# Exploring a minibinder's interface with an anti-sigma factor antagonist

The target is an anti-sigma factor antagonist from Streptomyces, possibly one domain of it.

Target sequence: MFDDRPAFGVRVHALGGVTVAEIAGELDIFAAGRIVARLDFLVQARCPDLILDLRPVTFLDCAGLSLLCRLRNRVLERDGRLRLVIDDPRFVRLLRMVRLDDAFEVLEDLTPAIAGVADPVVGGSGDGFA

Starting binder: PNVEVELEVEQDGDDLTFNITVEALGRRFVFLVMNLGPLVVALIIEAPPNAKVAFRRRGDEVTIRIELNGRTVIVRLDLRRRTVTAVQQ

Predicted structure:
């Protein structure tokens, strides 16, 4: 373990009942522990809906891949949904090389998730909690 | 305390793959590092189960720290120069 890790970031916010976690920097064993701690409150809910935005990630190792798999398994155990945001097709190809291409639902950006939330049905907006 | 390292570099279109074999501490380690533009991915292909392996990226350098039985080997991969060194500390 290196002693002088650069700052990694995780930012969490809600998008109409969907939790979005933006991951920046190195996705390694240290980051994995921090991400799990930040998202622990979600494992208490049924049917969690989680998006991990990986576009700001600059380094990924085995521990980071293991985190993604563990989160997927936990979310599916609760009948939830996990999506990853990845806009580099070479990253998607890497998932195929390690036989994880069918393991994750991948979006190129947040537009599909936003489109399902922005300007909901007229008549009292379902987004009273924000 | 003999440390040997070999590097194979494969390029297939836009994919640049570094296959690193390290013979050290009486054991064999194999790592795969892929350069996908701004993203770099580092994987352990082979390592003894009691070894601790950590990766770090700084710009064009990937450092691999291997700890086994109180001994440490530092492997440094230069992505731009496509070179590797390994030193037991």
């Amino acid at each position: 373990m290196f002693d002088d890790r650069p700052a990694f970031g995780v930012r969490v916010h809600a998008l109409g009942g969907v939790t979005v976690a933006e991951i920046a920097g190195e996705l390694d064993i240290f980051a994995a522990g921090r991400i799990v701690a930040r998202l622990d409150f979600l494992v208490q809910a049924r049917c969690p809906d989680l998006i991990l935005d990986l576009r700001p990630v600059t380094f990924l190792d085995c521990a980071g891949l293991s985190l993604l798999c563990r989160l997927r398994n936990r979310v599916l155990e609760r009948d939830g949904r996990l999506r990853l945001v990845i806009d580099d097709p070479r990253f998607v190809r890497l998932l195929r090389m390690v036989r994880l291409d069918d393991a994750f639902e991948v979006l190129e950006d947040l537009t599909p998730a936003i489109a399902g939330v922005a300007d909901p049905v007229v008549g009292g907006s379902g987004d009273g909690f924000a | 305390p003999n440390v040997e390292v070999e590097l194979e570099v494969e390029q297939d279109g836009d994919d640049l793959t570094f296959n690193i074999t390290v013979e050290a501490l009486g054991r064999r380690f194999v790592f795969l590092v892929m350069n996908l533009g701004p993203l770099v991915v580092a994987l352990i292909i082979e390592a003894p189960p009691n070894a601790k392996v950590a990766f770090r990226r700084r710009g064009d350098e990937v450092t691999i720290r291997i700890e086994l039985n109180g001994r440490t080997v530092i492997v440094r991969l230069d992505l731009r120069r496509r070179t590797v060194t390994a030193v037991q500390q």

Every structure and outcome here is predicted, and none comes from a binding measurement.

## The flanking strands and the loop beside the target's helix

The first binder mutant combines G37E, A54G and R56K and is predicted to be tolerated, with no gain, so the starting design remains the parent sequence. Binder positions 54 and 56 lose their packing against target F2, and the salt bridge from 56 to target D4 disappears, while E37 gains a backbone hydrogen bond with target R90. Contacts with the target's N-terminus may be worth little.

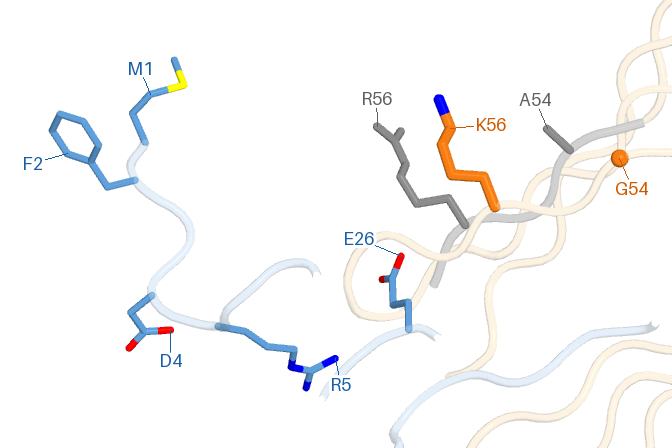
R56K and A54G near target F2 and D4, with old side chains in gray, new ones in orange and target residues in blue. Each close-up shows one of several predicted models, with close polar atoms joined by dashes; the discussion ignores those that don't recur across predictions.

E67K is predicted to be neutral and is not kept. Binder E67 only grazes target M1, and the lysine has no lasting partner, although binder I74 now rests against that methionine.

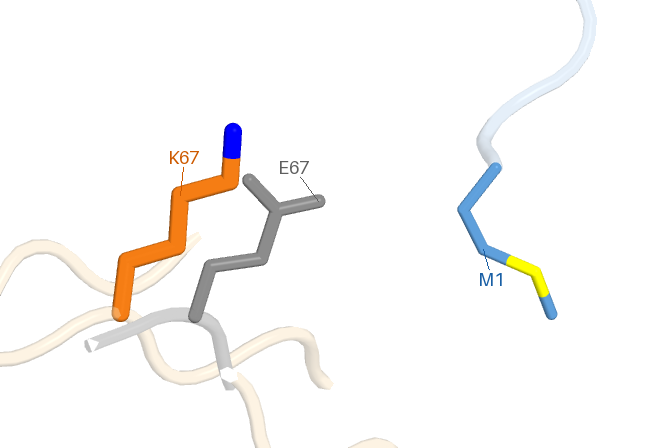
E67K near target M1.

L36F is predicted to stabilize the complex and enters the parent sequence. In this binder loop, leucine lies against target R90 and makes a backbone hydrogen bond with it. Phenylalanine keeps both interactions and also reaches target L94, so the larger ring probably covers more of the helix's hydrophobic surface.

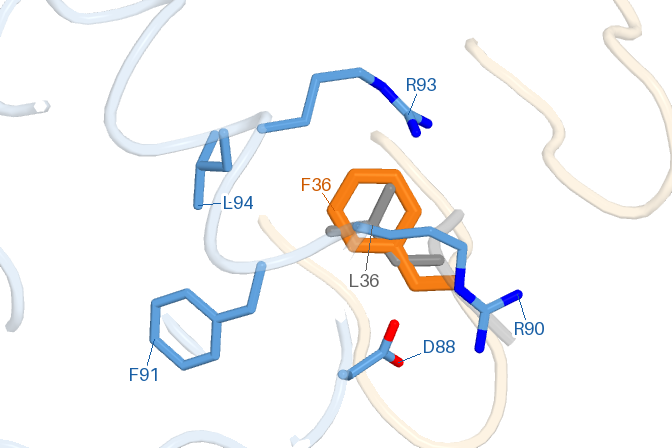
L36F beside target R90, F91 and L94.

D15W, A42H and R58Y together are predicted to be severely damaging and are discarded. In the parent sequence, D15 forms salt bridges with target R90 and R93, R58 does so with target D4 and E26, and A42 lies against target F59 while pairing backbones with target L60. The mutant cannot be placed reliably on the target. Lost charge pairs and crowding of the paired strands are both plausible causes.

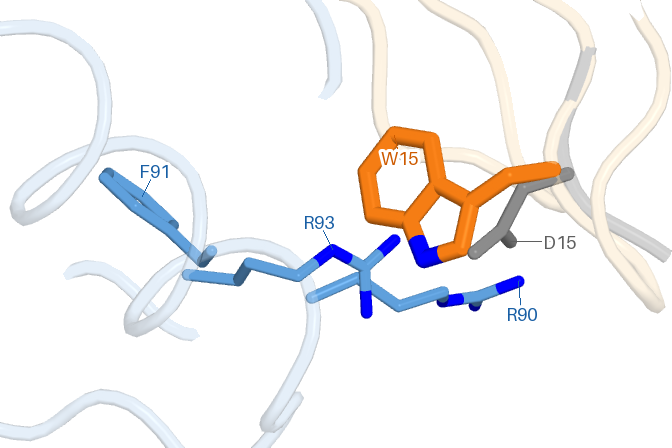
D15W near target R90, F91 and R93, with the mutant overlaid on the parent's pose.

The mutant carrying G37E, P38N and R56S is predicted to destabilize the complex. Binder position 37 trades a backbone hydrogen bond with target R90 for a salt bridge, N38 only brushes target V57 and T58, and S56 gives up target F2 and D4. Binder F36 also loses its hydrogen bond to target R90, and binder R58 its salt bridge to target E26. The new charge pair apparently cannot offset these losses.

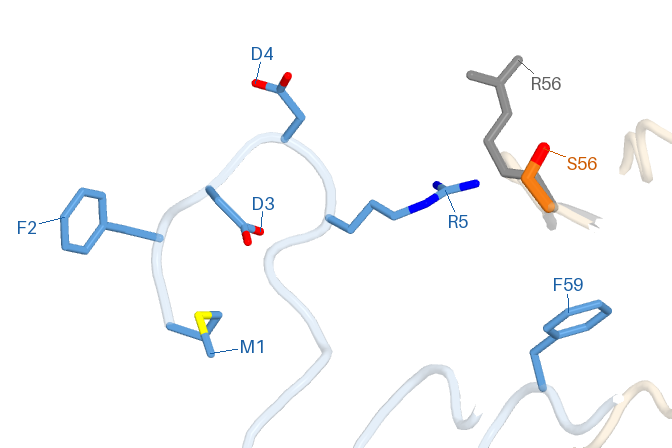
R56S near target F2, D4 and F59.

## The helix face and the paired strands

D15E, M34Y and I45T are predicted to be advantageous, and all three are carried forward. Binder E15 keeps the salt bridge to target R93, while the one to target R90 passes to binder D14, which also gains packing and a backbone hydrogen bond there. Y34 covers target L94 and M97 as methionine did, and position 45 stays out of contact. Binder R56 loses its bridge to target D4. Giving each arginine its own acidic partner may help, but no mutation is tested alone.

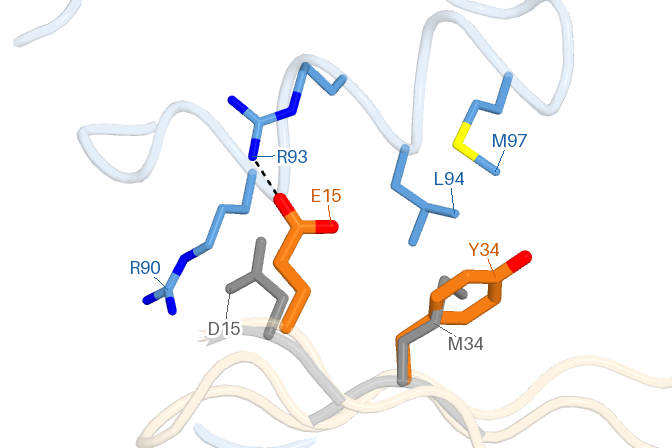
D15E and M34Y beside target R90, R93, L94 and M97.

F36Y, V40I and R65E are predicted to be tolerated but are not adopted. Like phenylalanine in the current parent sequence, Y36 touches target R90, F91 and L94. I40 preserves the hydrogen bonds with target T58 and L60, as expected for bonds between backbones. E65 lets go of target M1 and F2 at no evident cost.

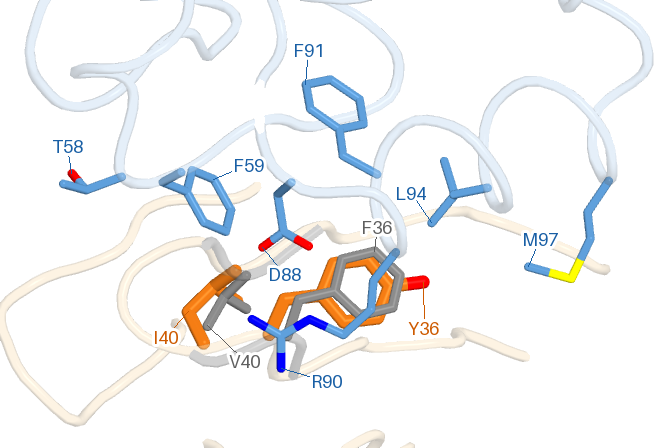
F36Y and V40I with target T58, F59, R90, F91 and L94.

Combining Y34L, F36L and R65K is predicted to be damaging. L34 no longer reaches target M97, L36 loses target F91 and L94, and K65 retains only target F2. Shrinking two neighbouring aromatics likely leaves the target's helix less well covered.

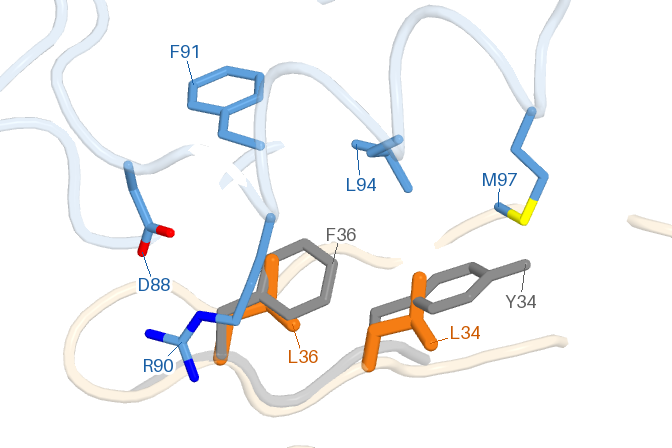
F36L and Y34L facing target F91, L94 and M97.

R65Q alone is predicted to leave stability unchanged, and the parent sequence stands. Glutamine abandons the arginine's packing on target M1 and F2, which suggests that this contact is dispensable.

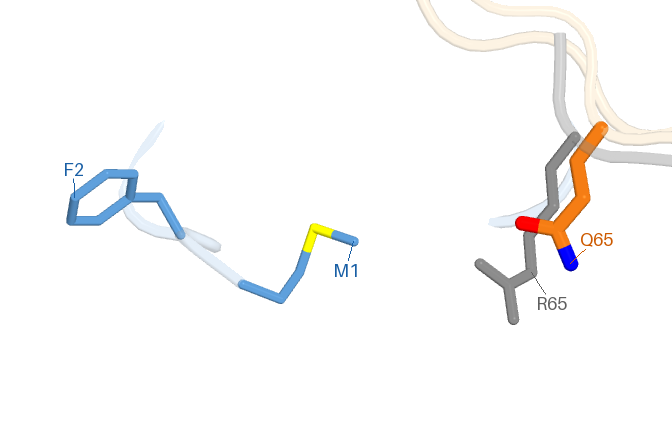
R65Q near target M1 and F2.

E15D, F36L and R65Q are predicted to destabilize the complex. D15 still pairs with target R93 but stops packing against target R90, which also loses its salt bridge to binder D14. L36 falls short of target L94, and Q65 only skims the target's N-terminus. Since R65Q alone is neutral, the two mutations facing the helix are the likelier cause.

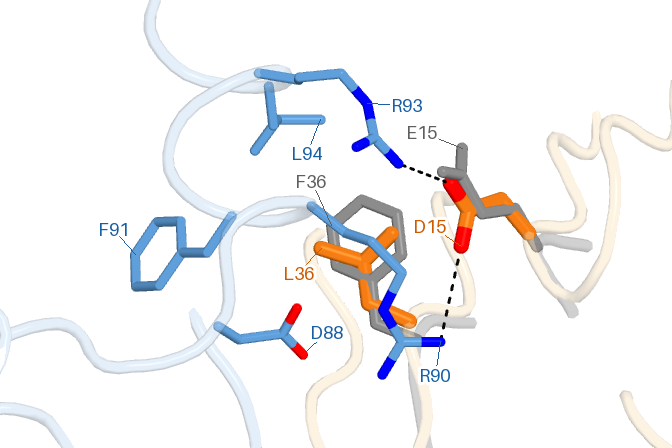
F36L and E15D beside target R90, R93 and L94.

With L43I, R56P and R65K, the complex is predicted to be strongly destabilized. I43 still touches target C62, while P56 and K65 lose the target's N-terminus. Those contacts hardly explain so large an effect. Proline lacks a backbone amide hydrogen and may disrupt its binder strand, or the beta-branched isoleucine may fit poorly.

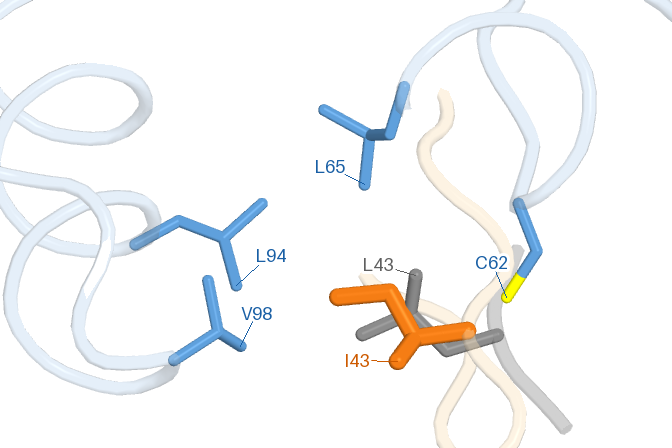
L43I among target C62, L65, L94 and V98.

F36S, L39M and F55I are predicted to be highly damaging. S36 holds on to target R90 but loses target F91 and L94, and I55 keeps target F59 but loses target D61. M39 retains the leucine's contacts and adds target L60, while binder D14 loses its hydrogen bond to target R90. Removing two aromatic rings probably costs more packing than methionine can restore.

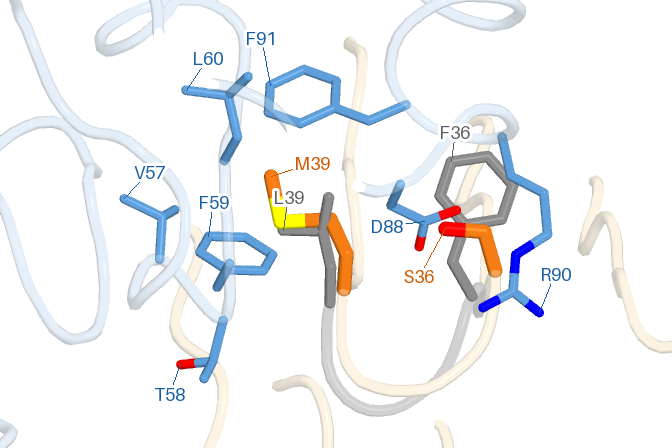
L39M and F36S near target F59, L60, R90 and F91.

## The rim and the hydrophobic centre

R27E, P38N and R57K are predicted to stabilize the complex, and this mutant becomes the parent sequence. Binder position 27 has no lasting target contact before or after. N38 lightly touches target V57, T58, D88 and R90, where proline grazed only T58. K57 stays against target F59 but loses the arginine's hydrogen bond to the backbone of target T58. The contacts do not explain the gain.

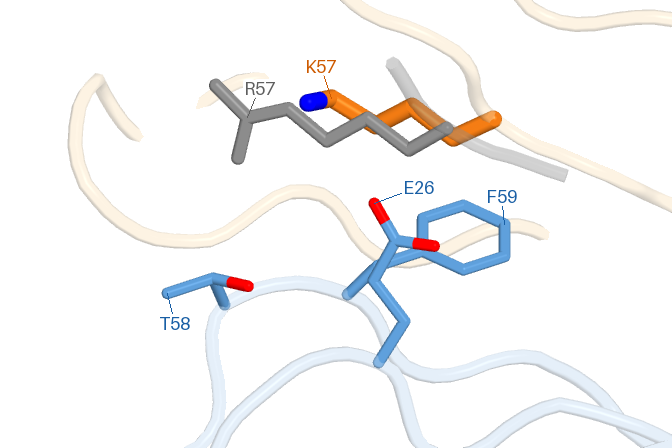
R57K near target E26, T58 and F59.

Q11R, K52R and Q88E are predicted to make no real difference and are left behind. None of these binder positions engages the target with either side chain.

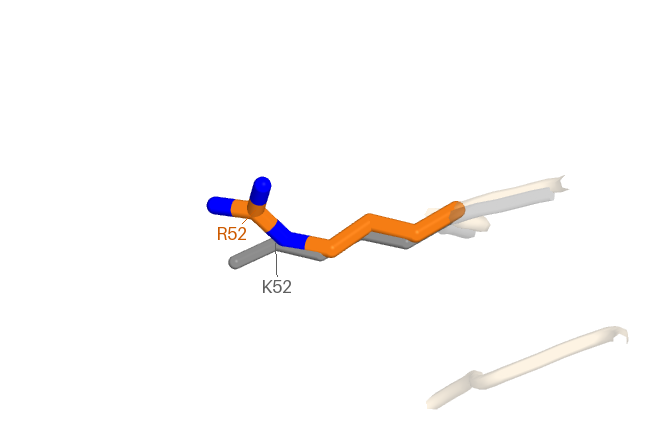
K52R, with no target residue close enough to draw.

The combination of E15D, N38T and V41M is predicted to be damaging. D15 switches its salt bridge from target R93 to R90, and binder D14 loses its own. T38 remains a glancing contact. M41 adds target L65 to the valine's partners, target L60 and L94, but binder L39 slips off target F59. The shorter acid may upset the charge pairing, or methionine may crowd the centre.

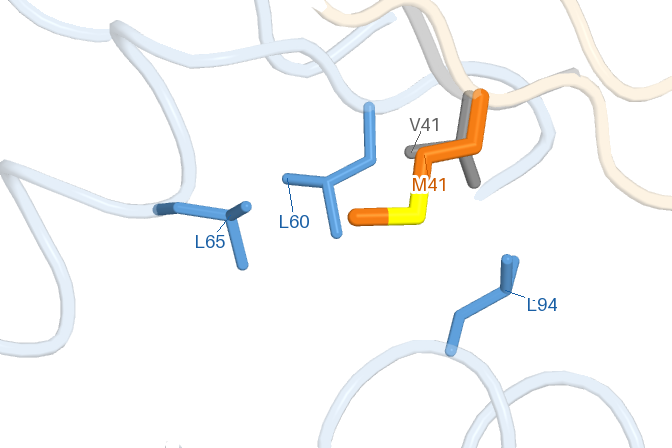
V41M among target L60, L65 and L94.

Q11R, F36L and K52R are predicted to be tolerated, leaving the parent sequence as it is. Both arginines stay clear of the target, L36 loses target L94, and binder V41 loses target L60. The ring at 36 seems to matter less in this background, for reasons the contacts do not reveal.

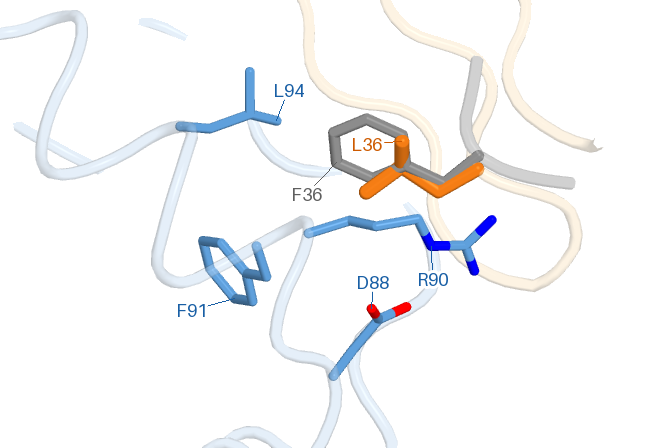
F36L beside target R90, F91 and L94.

F36L, R56S and R65T are predicted to be neutral and are not retained. L36 exchanges target L94 for F91, S56 leaves target F30, and T65 has no partner. Binder V41 again loses target L60. The value of phenylalanine at 36 appears to depend on the surrounding sequence.

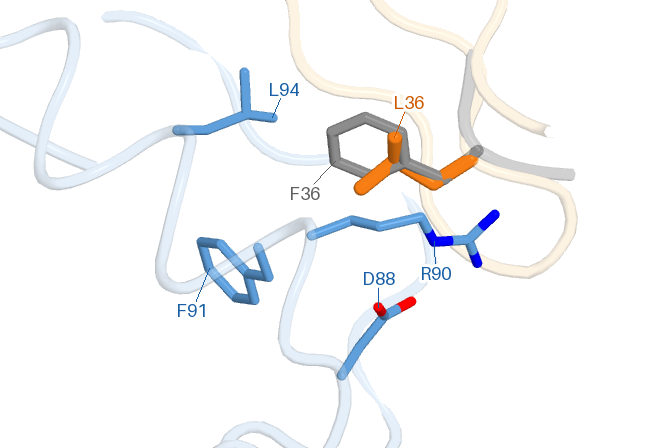
F36L with target D88, R90, F91 and L94.

L43Q is predicted to destabilize the complex greatly. Binder L43 rests against target C62, whereas glutamine loses that contact and merely grazes target V98. A polar amide in these hydrophobic surroundings probably sheds water without finding replacement hydrogen bonds.

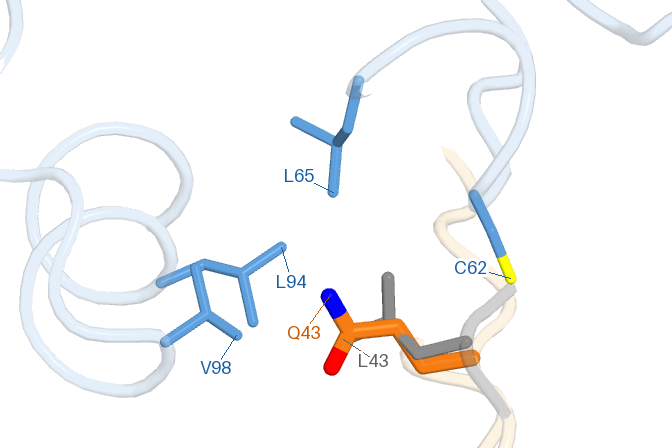
L43Q among target C62, L65, L94 and V98.

## The whole interface

The best design carries D15E, R27E, M34Y, L36F, P38N, I45T and R57K. Its interface is modelled with confidence, and the mutations together are predicted to be highly advantageous over the start.

Final binder: PNVEVELEVEQDGDELTFNITVEALGERFVFLVYNFGNLVVALITEAPPNAKVAFRKRGDEVTIRIELNGRTVIVRLDLRRRTVTAVQQ

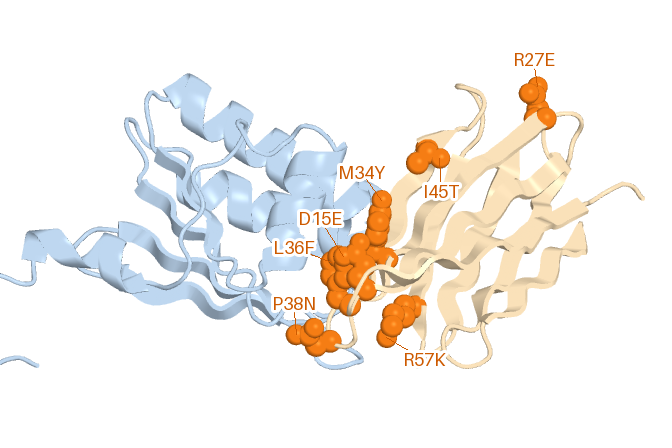
The final complex, with the target in pale blue, the binder in pale orange and side chains that differ from the start as orange spheres.

The predictions favor a binder that pairs a strand with the target's, using the backbones of V40 and A42 against target T58, L60 and C62. Hydrophobic side chains at binder positions 39, 41, 43, 44 and 55 surround this pairing, with the clearest evidence for leucine at 43.

On the target's helix, they favor aromatics at binder 34 and 36 over target L94 and M97. Tyrosine also serves at 36, as does leucine in some backgrounds. Target R90 and R93 are best met by two acids, binder D14 and E15. Binder N38 and K57 belong to a favorable combination, though their separate worth is unknown, and contacts with the target's N-terminus appear optional.

The predictions argue against glutamine at binder 43. Less directly, since these changes come in combinations, they disfavor proline in the strand at 56, bulk at 41 or 42, removing the acid at 15, and stripping two aromatics from the interface at once.